# A nanobody interface with UCP020217 from Desulfonema limicola

## The starting design and its site

The starting design was a nanobody (VHH) lying against a largely helical face of UCP020217, a protein from Desulfonema limicola. All structures and changes in binding described here were predicted by computation, and none was measured.

Target sequence, possibly a single domain: MYREKKGNILGRHRNLAWKLAEEAAGLLKKLFCAQKVVVFGSLTSETNFTEWSDIDLAAWGLPLCDYYKAVAAVTGLSPDFEINLVVPGMCSESLLKKIMTQGIAI

Starting nanobody: EVQLQESGGGLVQAGGSLRLSCAASGSISNVIYNGWYRQAPGKQREVVAVIIDNGGKYYVDSVKGRFTISRDNAKNTVYLQMNSLKPEDTAVYYCNVVTFGGEIVVEWGKGTLVTVSS

Numbering is sequential along each chain. The binder's CDR2 covered target E23 to F32, while CDR1 and CDR3 met target Y68 to G76. The framework also took part, with binder Y37 hydrogen-bonding to the backbone of target G76 and binder E46 forming a salt bridge with target K19. Each candidate carried one or more swaps in the binder and was compared with the running best, initially the starting design.

## CDR2 and neighboring CDR1 positions

D53T+G56D was strongly disfavored by the calculation. In CDR2, D53 had packed against target K69 and formed a salt bridge with it, while G56 grazed target L31. The candidate could not be placed reliably. Either removing the salt bridge or putting a charge beside the leucine may have contributed.

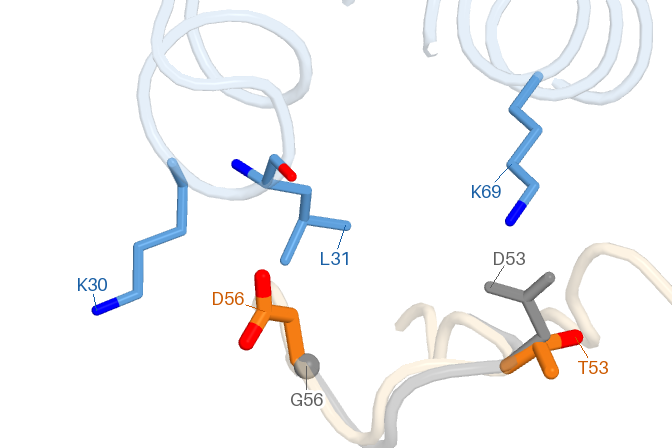
D53T+G56D laid onto the earlier pose near target K30, L31 and K69, with old side chains gray, new ones orange and target residues blue. Throughout, dashed lines are the polar contacts of just the one model drawn; the text goes by what most predictions agree on, which may be fewer bonds.

I32V+Y58W left predicted affinity about the same. The shorter V32 in CDR1 still rested on target K69 and A72. In CDR2, W58 lost the tyrosine's hydrogen bond to target E23 and its contact with G26, but packed on E23, L27, K30 and L31. The starting design was retained.

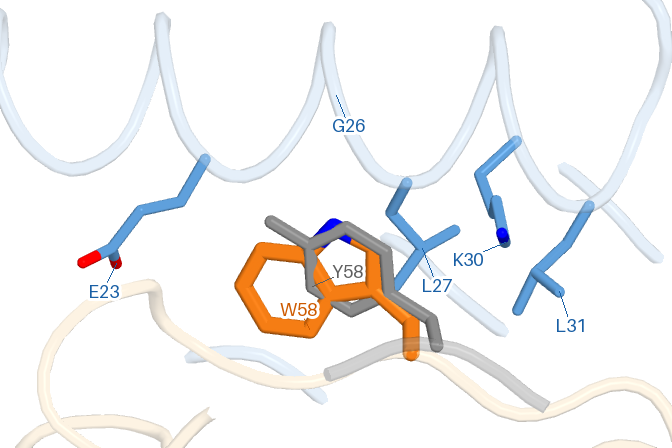
Y58W with target E23, G26, L27, K30 and L31.

V50I+I52T was predicted to bind much worse. These CDR2 residues had covered a hydrophobic patch, V50 on target L27 and I52 on target L31 and F32. No dependable pose emerged. Isoleucine may have crowded the first site, or the smaller, more polar threonine may have covered the second poorly.

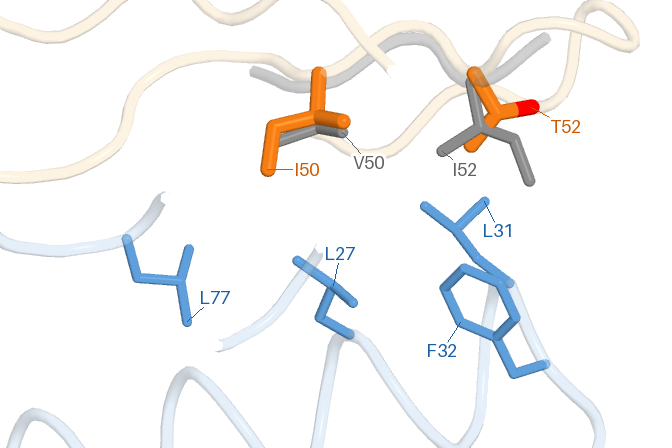
V50I+I52T with target L27, L31, F32 and L77.

Y58W alone made no appreciable difference to predicted binding. Tryptophan again lay across target E23, L27, K30 and L31, and binder Q44 picked up a contact with target D80. The broader ring plausibly compensated for the missing hydrogen bond. The swap was not carried forward.

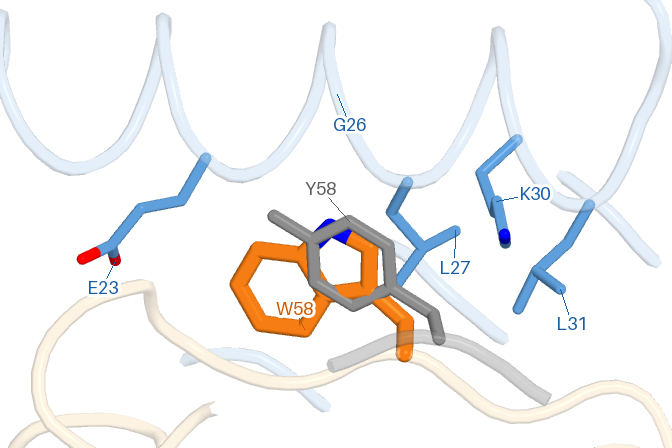
The single swap Y58W with target E23, G26, L27, K30 and L31.

With Y33Q+Y58N, predicted affinity decreased sharply. Y33 in CDR1 had rested on target A73, and Y58 had spanned the helix from target E23 to L31. The model found no convincing placement. Exchanging both rings for amides probably removed too much packing surface, though their separate effects were unresolved.

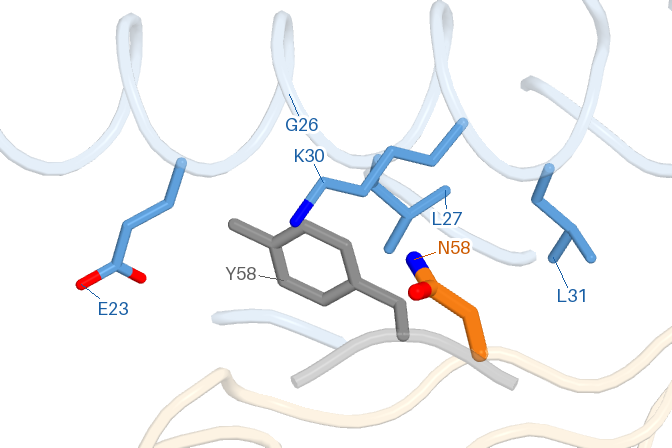
Y58N with target E23, G26, L27, K30 and L31.

D53Y+Y58W was favored by the calculation and became the running best. Y53 packed against target K69 without the former salt bridge, and W58 covered target E23, G26, L27, K30 and L31. Since Y58W alone had been neutral, the gain probably depended on D53Y. A ring lying against the lysine's hydrocarbon chain may have been worth more than an exposed ion pair.

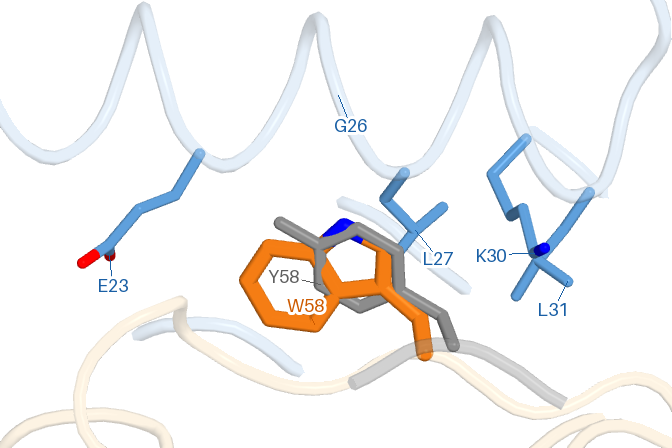
Y58W, from D53Y+Y58W, with target E23, G26, L27, K30 and L31.

## Contacts around target L31, A72 and G76

I32V left the modelled interaction essentially unchanged. Valine reached target K69 and A72 just as isoleucine had, suggesting that the extra carbon contributed little. The running best kept I32.

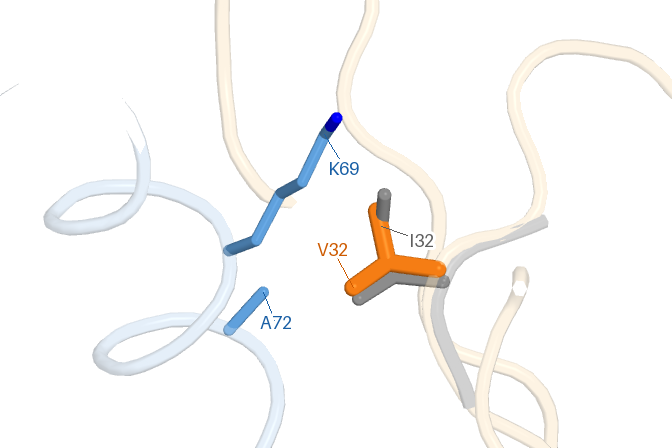
I32V with target K69 and A72.

Predicted binding was far weaker for I52V+G56A+N96R, which yielded no trustworthy pose. I52 had packed on target L31 and F32, G56 had brushed L31, and N96 in CDR3 had hydrogen-bonded to the backbone of target G76. A long, charged arginine might fit poorly in place of that short amide, but the CDR2 swaps could also have been responsible.

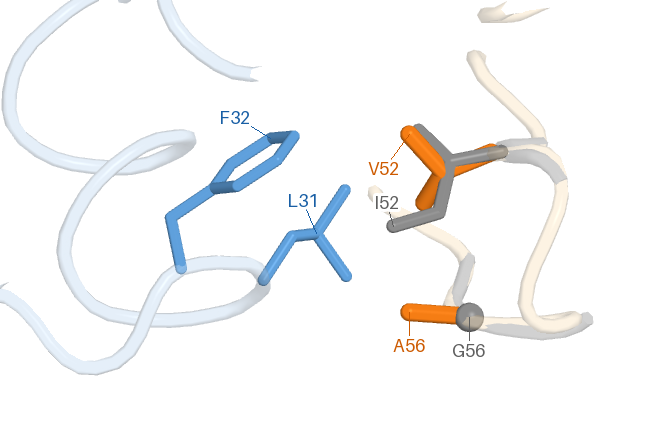
I52V+G56A laid onto the earlier pose near target L31 and F32.

V98L+I104L was heavily disfavored by the calculation. In CDR3, V98 had sat on target A72, and I104 on target V71, A72 and T75. The candidate had no reliable pose. Both swaps preserved hydrophobicity but moved the side-chain branch away from the backbone, so altered fit or loop shape was a plausible cause.

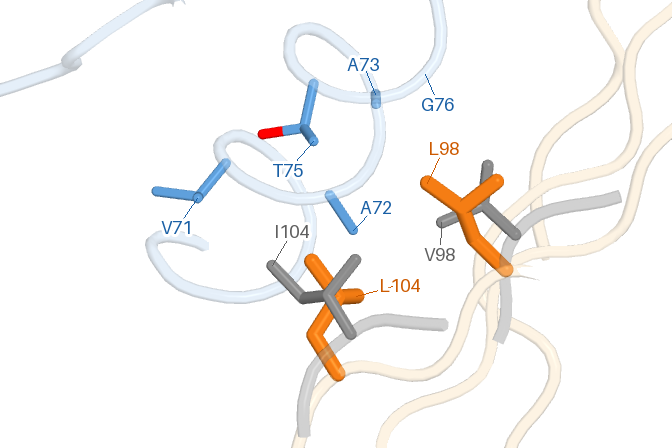
V98L+I104L with target V71, A72, A73, T75 and G76.

For Y33G+N96G, the modelled interaction got much weaker. In the running best, Y33 lay against target A73, G76 and L77, and N96 bonded to the G76 backbone. The binder could no longer be positioned with confidence. Removing both side chains may have hollowed out this region or loosened the loops.

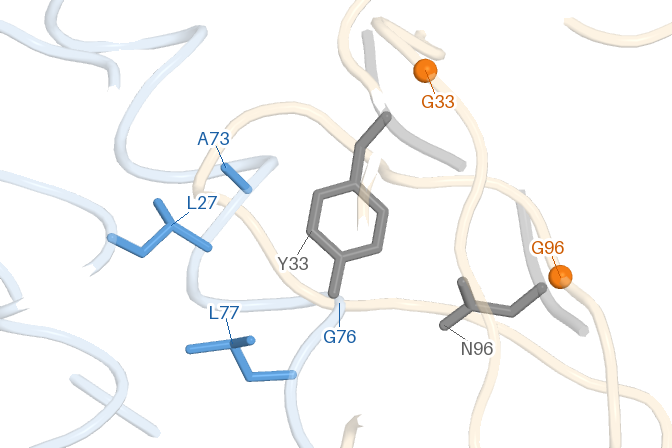
Y33G+N96G laid onto the earlier pose near target L27, A73, G76 and L77.

I28L+I52L was predicted to bind worse. Position 28 in CDR1 made no consistent target contact with either residue, and L52 still packed on target L31 and F32. Binder Y33 even gained hydrogen bonds to the backbone of target A73, G76 and L77. The contacts did not explain the decline.

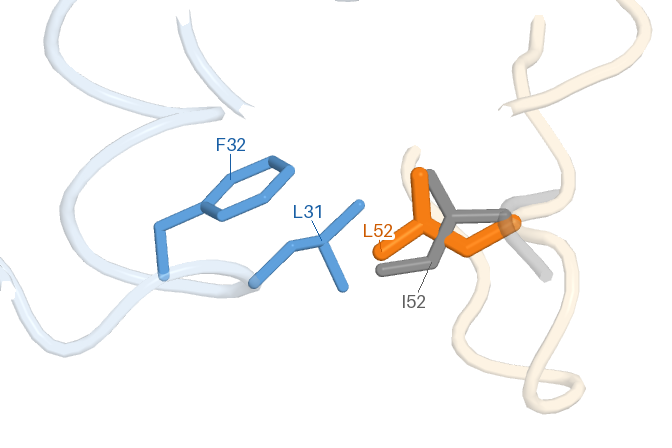
I52L with target L31 and F32.

## CDR2 and CDR3 along the target's Y68–G76 helix

Y53S caused a large decrease in predicted affinity. The tyrosine had rested against target K69, and with serine there was no dependable pose. This single swap supported the inference that position 53 benefited from a broad packing surface, which serine could not supply.

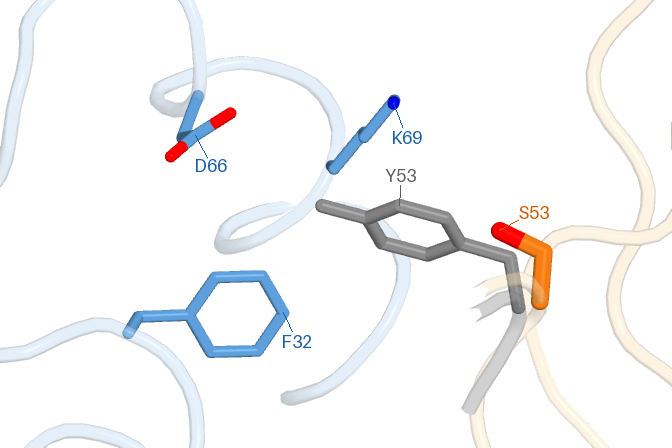
Y53S with target F32, D66 and K69.

V98D was predicted to bind far worse. Valine had met the methyl group of target A72, and the aspartate variant could not be placed convincingly. Burying a carboxylate against this nonpolar spot would probably have cost hydration without providing a charged partner.

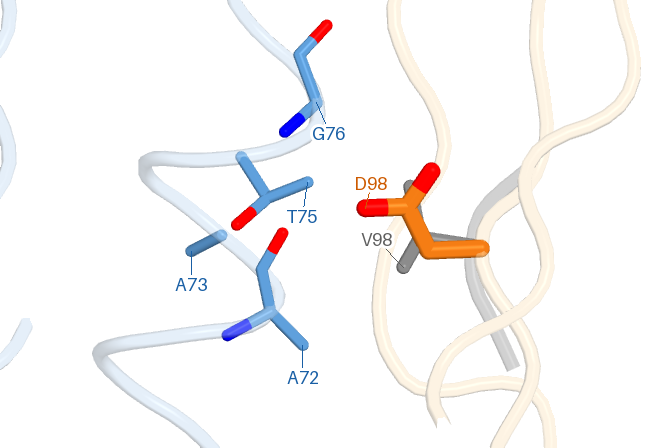
V98D with target A72, A73, T75 and G76.

With F100L, predicted binding was stronger, and the swap joined the running best. This CDR3 phenylalanine had packed on target Y68, whereas leucine reached both Y68 and K69. The smaller, more flexible side chain may have fitted better between the ring and the lysine chain.

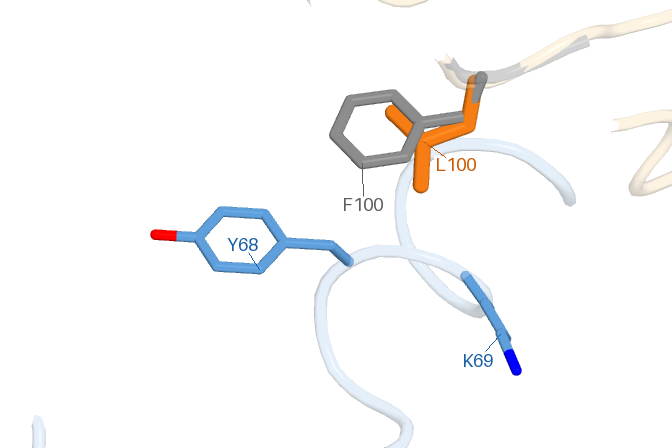
F100L with target Y68 and K69.

The calculation strongly disfavored I52D+L100S+I104L and produced no credible pose. The original residues had packed on target L31 and F32 (I52), Y68 and K69 (L100), and V71, A72 and T75 (I104). Charge at 52, a small polar group at 100 or different branching at 104 could each have disturbed hydrophobic packing.

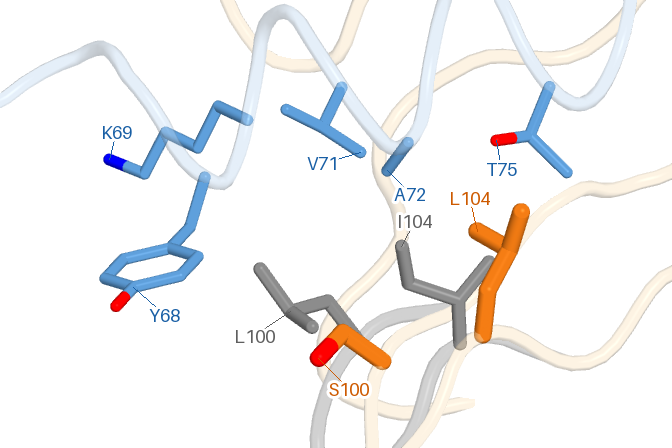
L100S+I104L laid onto the earlier pose near target Y68, K69, V71, A72 and T75.

V98P made predicted binding much weaker. The valine had packed on target A72, and the proline variant had no reliable placement. Proline lacks a backbone NH and restricts the chain, so it may have distorted the base of CDR3.

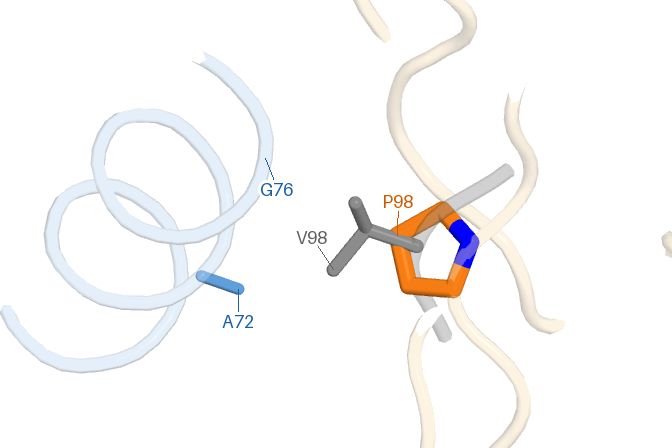
V98P laid onto the earlier pose near target A72 and G76.

Y53F was predicted to bind about as well as the running best, which kept its tyrosine. Phenylalanine maintained the packing on target K69 and also touched target F32. Together with the serine result, this suggested that the ring mattered more than the hydroxyl.

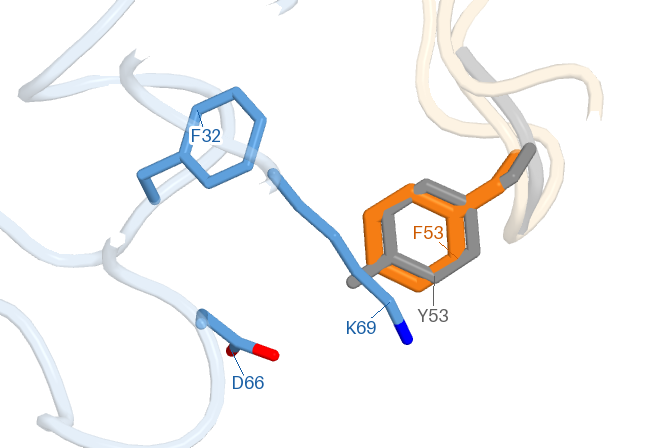
Y53F with target F32, D66 and K69.

## CDR1 near target A73 and CDR2 near target L31

For Y33D+G56N, predicted affinity decreased steeply. D33 kept the contact with target A73 but lost those with G76 and L77, while N56, like glycine, only skimmed target L31. Binder V47 gained packing on target E23 and binder V106 on target G76, but binder L100 left target K69, and binder E46 came close to the like-charged E23. That repulsion, or the new charge beside A73, may have outweighed the gains.

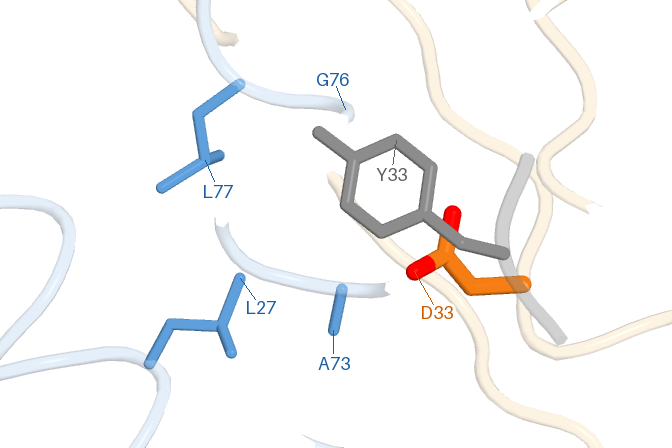
Y33D with target L27, A73, G76 and L77.

I32V+Y33S+K57T was predicted to bind better and became the running best. V32 added target A73 to its contacts with K69 and A72. S33 only grazed A73, giving up the tyrosine's packing on target G76 and L77, and binder V106 now rested on G76. In CDR2, T57 remained as marginal to target K30 and L31 as the lysine had been. A small, neutral residue at 33 may have let its neighbors settle closer, or removing K57 may have eased repulsion from target K30. No single swap could be credited.

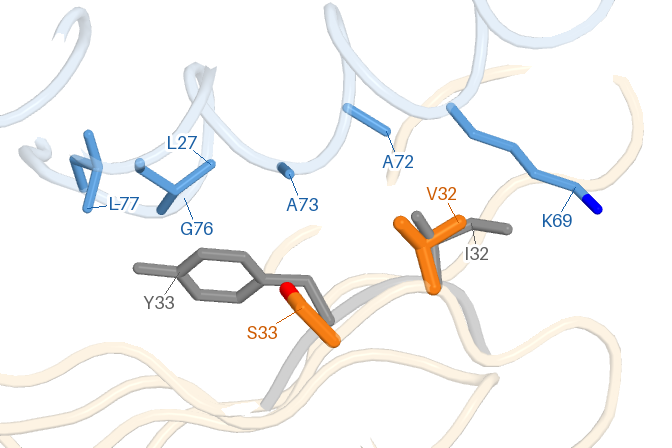
I32V+Y33S with target L27, K69, A72, A73, G76 and L77.

## The complete interface

The best design overall carried I32V+Y33S+D53Y+K57T+Y58W+F100L. It was predicted to bind far better than the starting design, and its interface was modelled with confidence.

Final nanobody: EVQLQESGGGLVQAGGSLRLSCAASGSISNVVSNGWYRQAPGKQREVVAVIIYNGGTWYVDSVKGRFTISRDNAKNTVYLQMNSLKPEDTAVYYCNVVTLGGEIVVEWGKGTLVTVSS

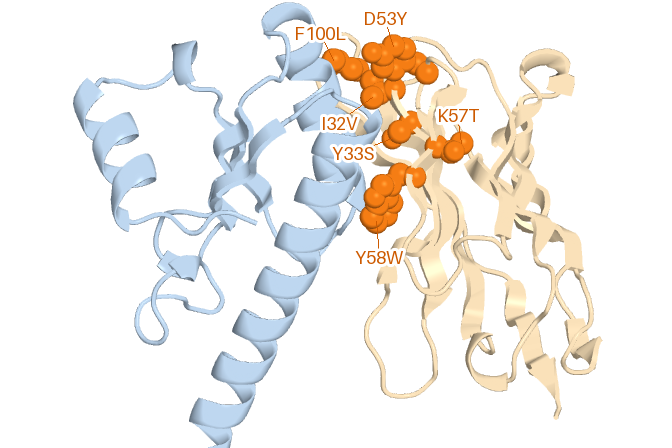
The final complex, with the target pale blue, the binder pale orange and side chains that differ from the start as orange spheres.

The predictions favored largely nonpolar coverage of both target helices. Target K69 was best served by an aromatic ring at binder position 53, tyrosine or phenylalanine, while leucine at 100 bridged target Y68 and K69. Position 58 accepted tyrosine or tryptophan across target E23 to L31. Branched hydrophobic residues carried the remaining core: V50 and I52 on target L27, L31 and F32, and valine or isoleucine at 32, V98 and I104 around target A72. The final design also retained the hydrogen bonds from binder Y37 and N96 to the target G76 backbone and the salt bridge from binder E46 to target K19.

The clearest choices to avoid, according to the predictions, were serine at 53 and aspartate or proline at 98. Every candidate altering 50, 52, 56, 96 or 104 was also disfavored, but each carried multiple swaps, so keeping those residues was a more tentative preference. Position 33 did not require a ring: serine appeared in the best design, whereas glutamine, glycine and aspartate appeared only in disfavored combinations.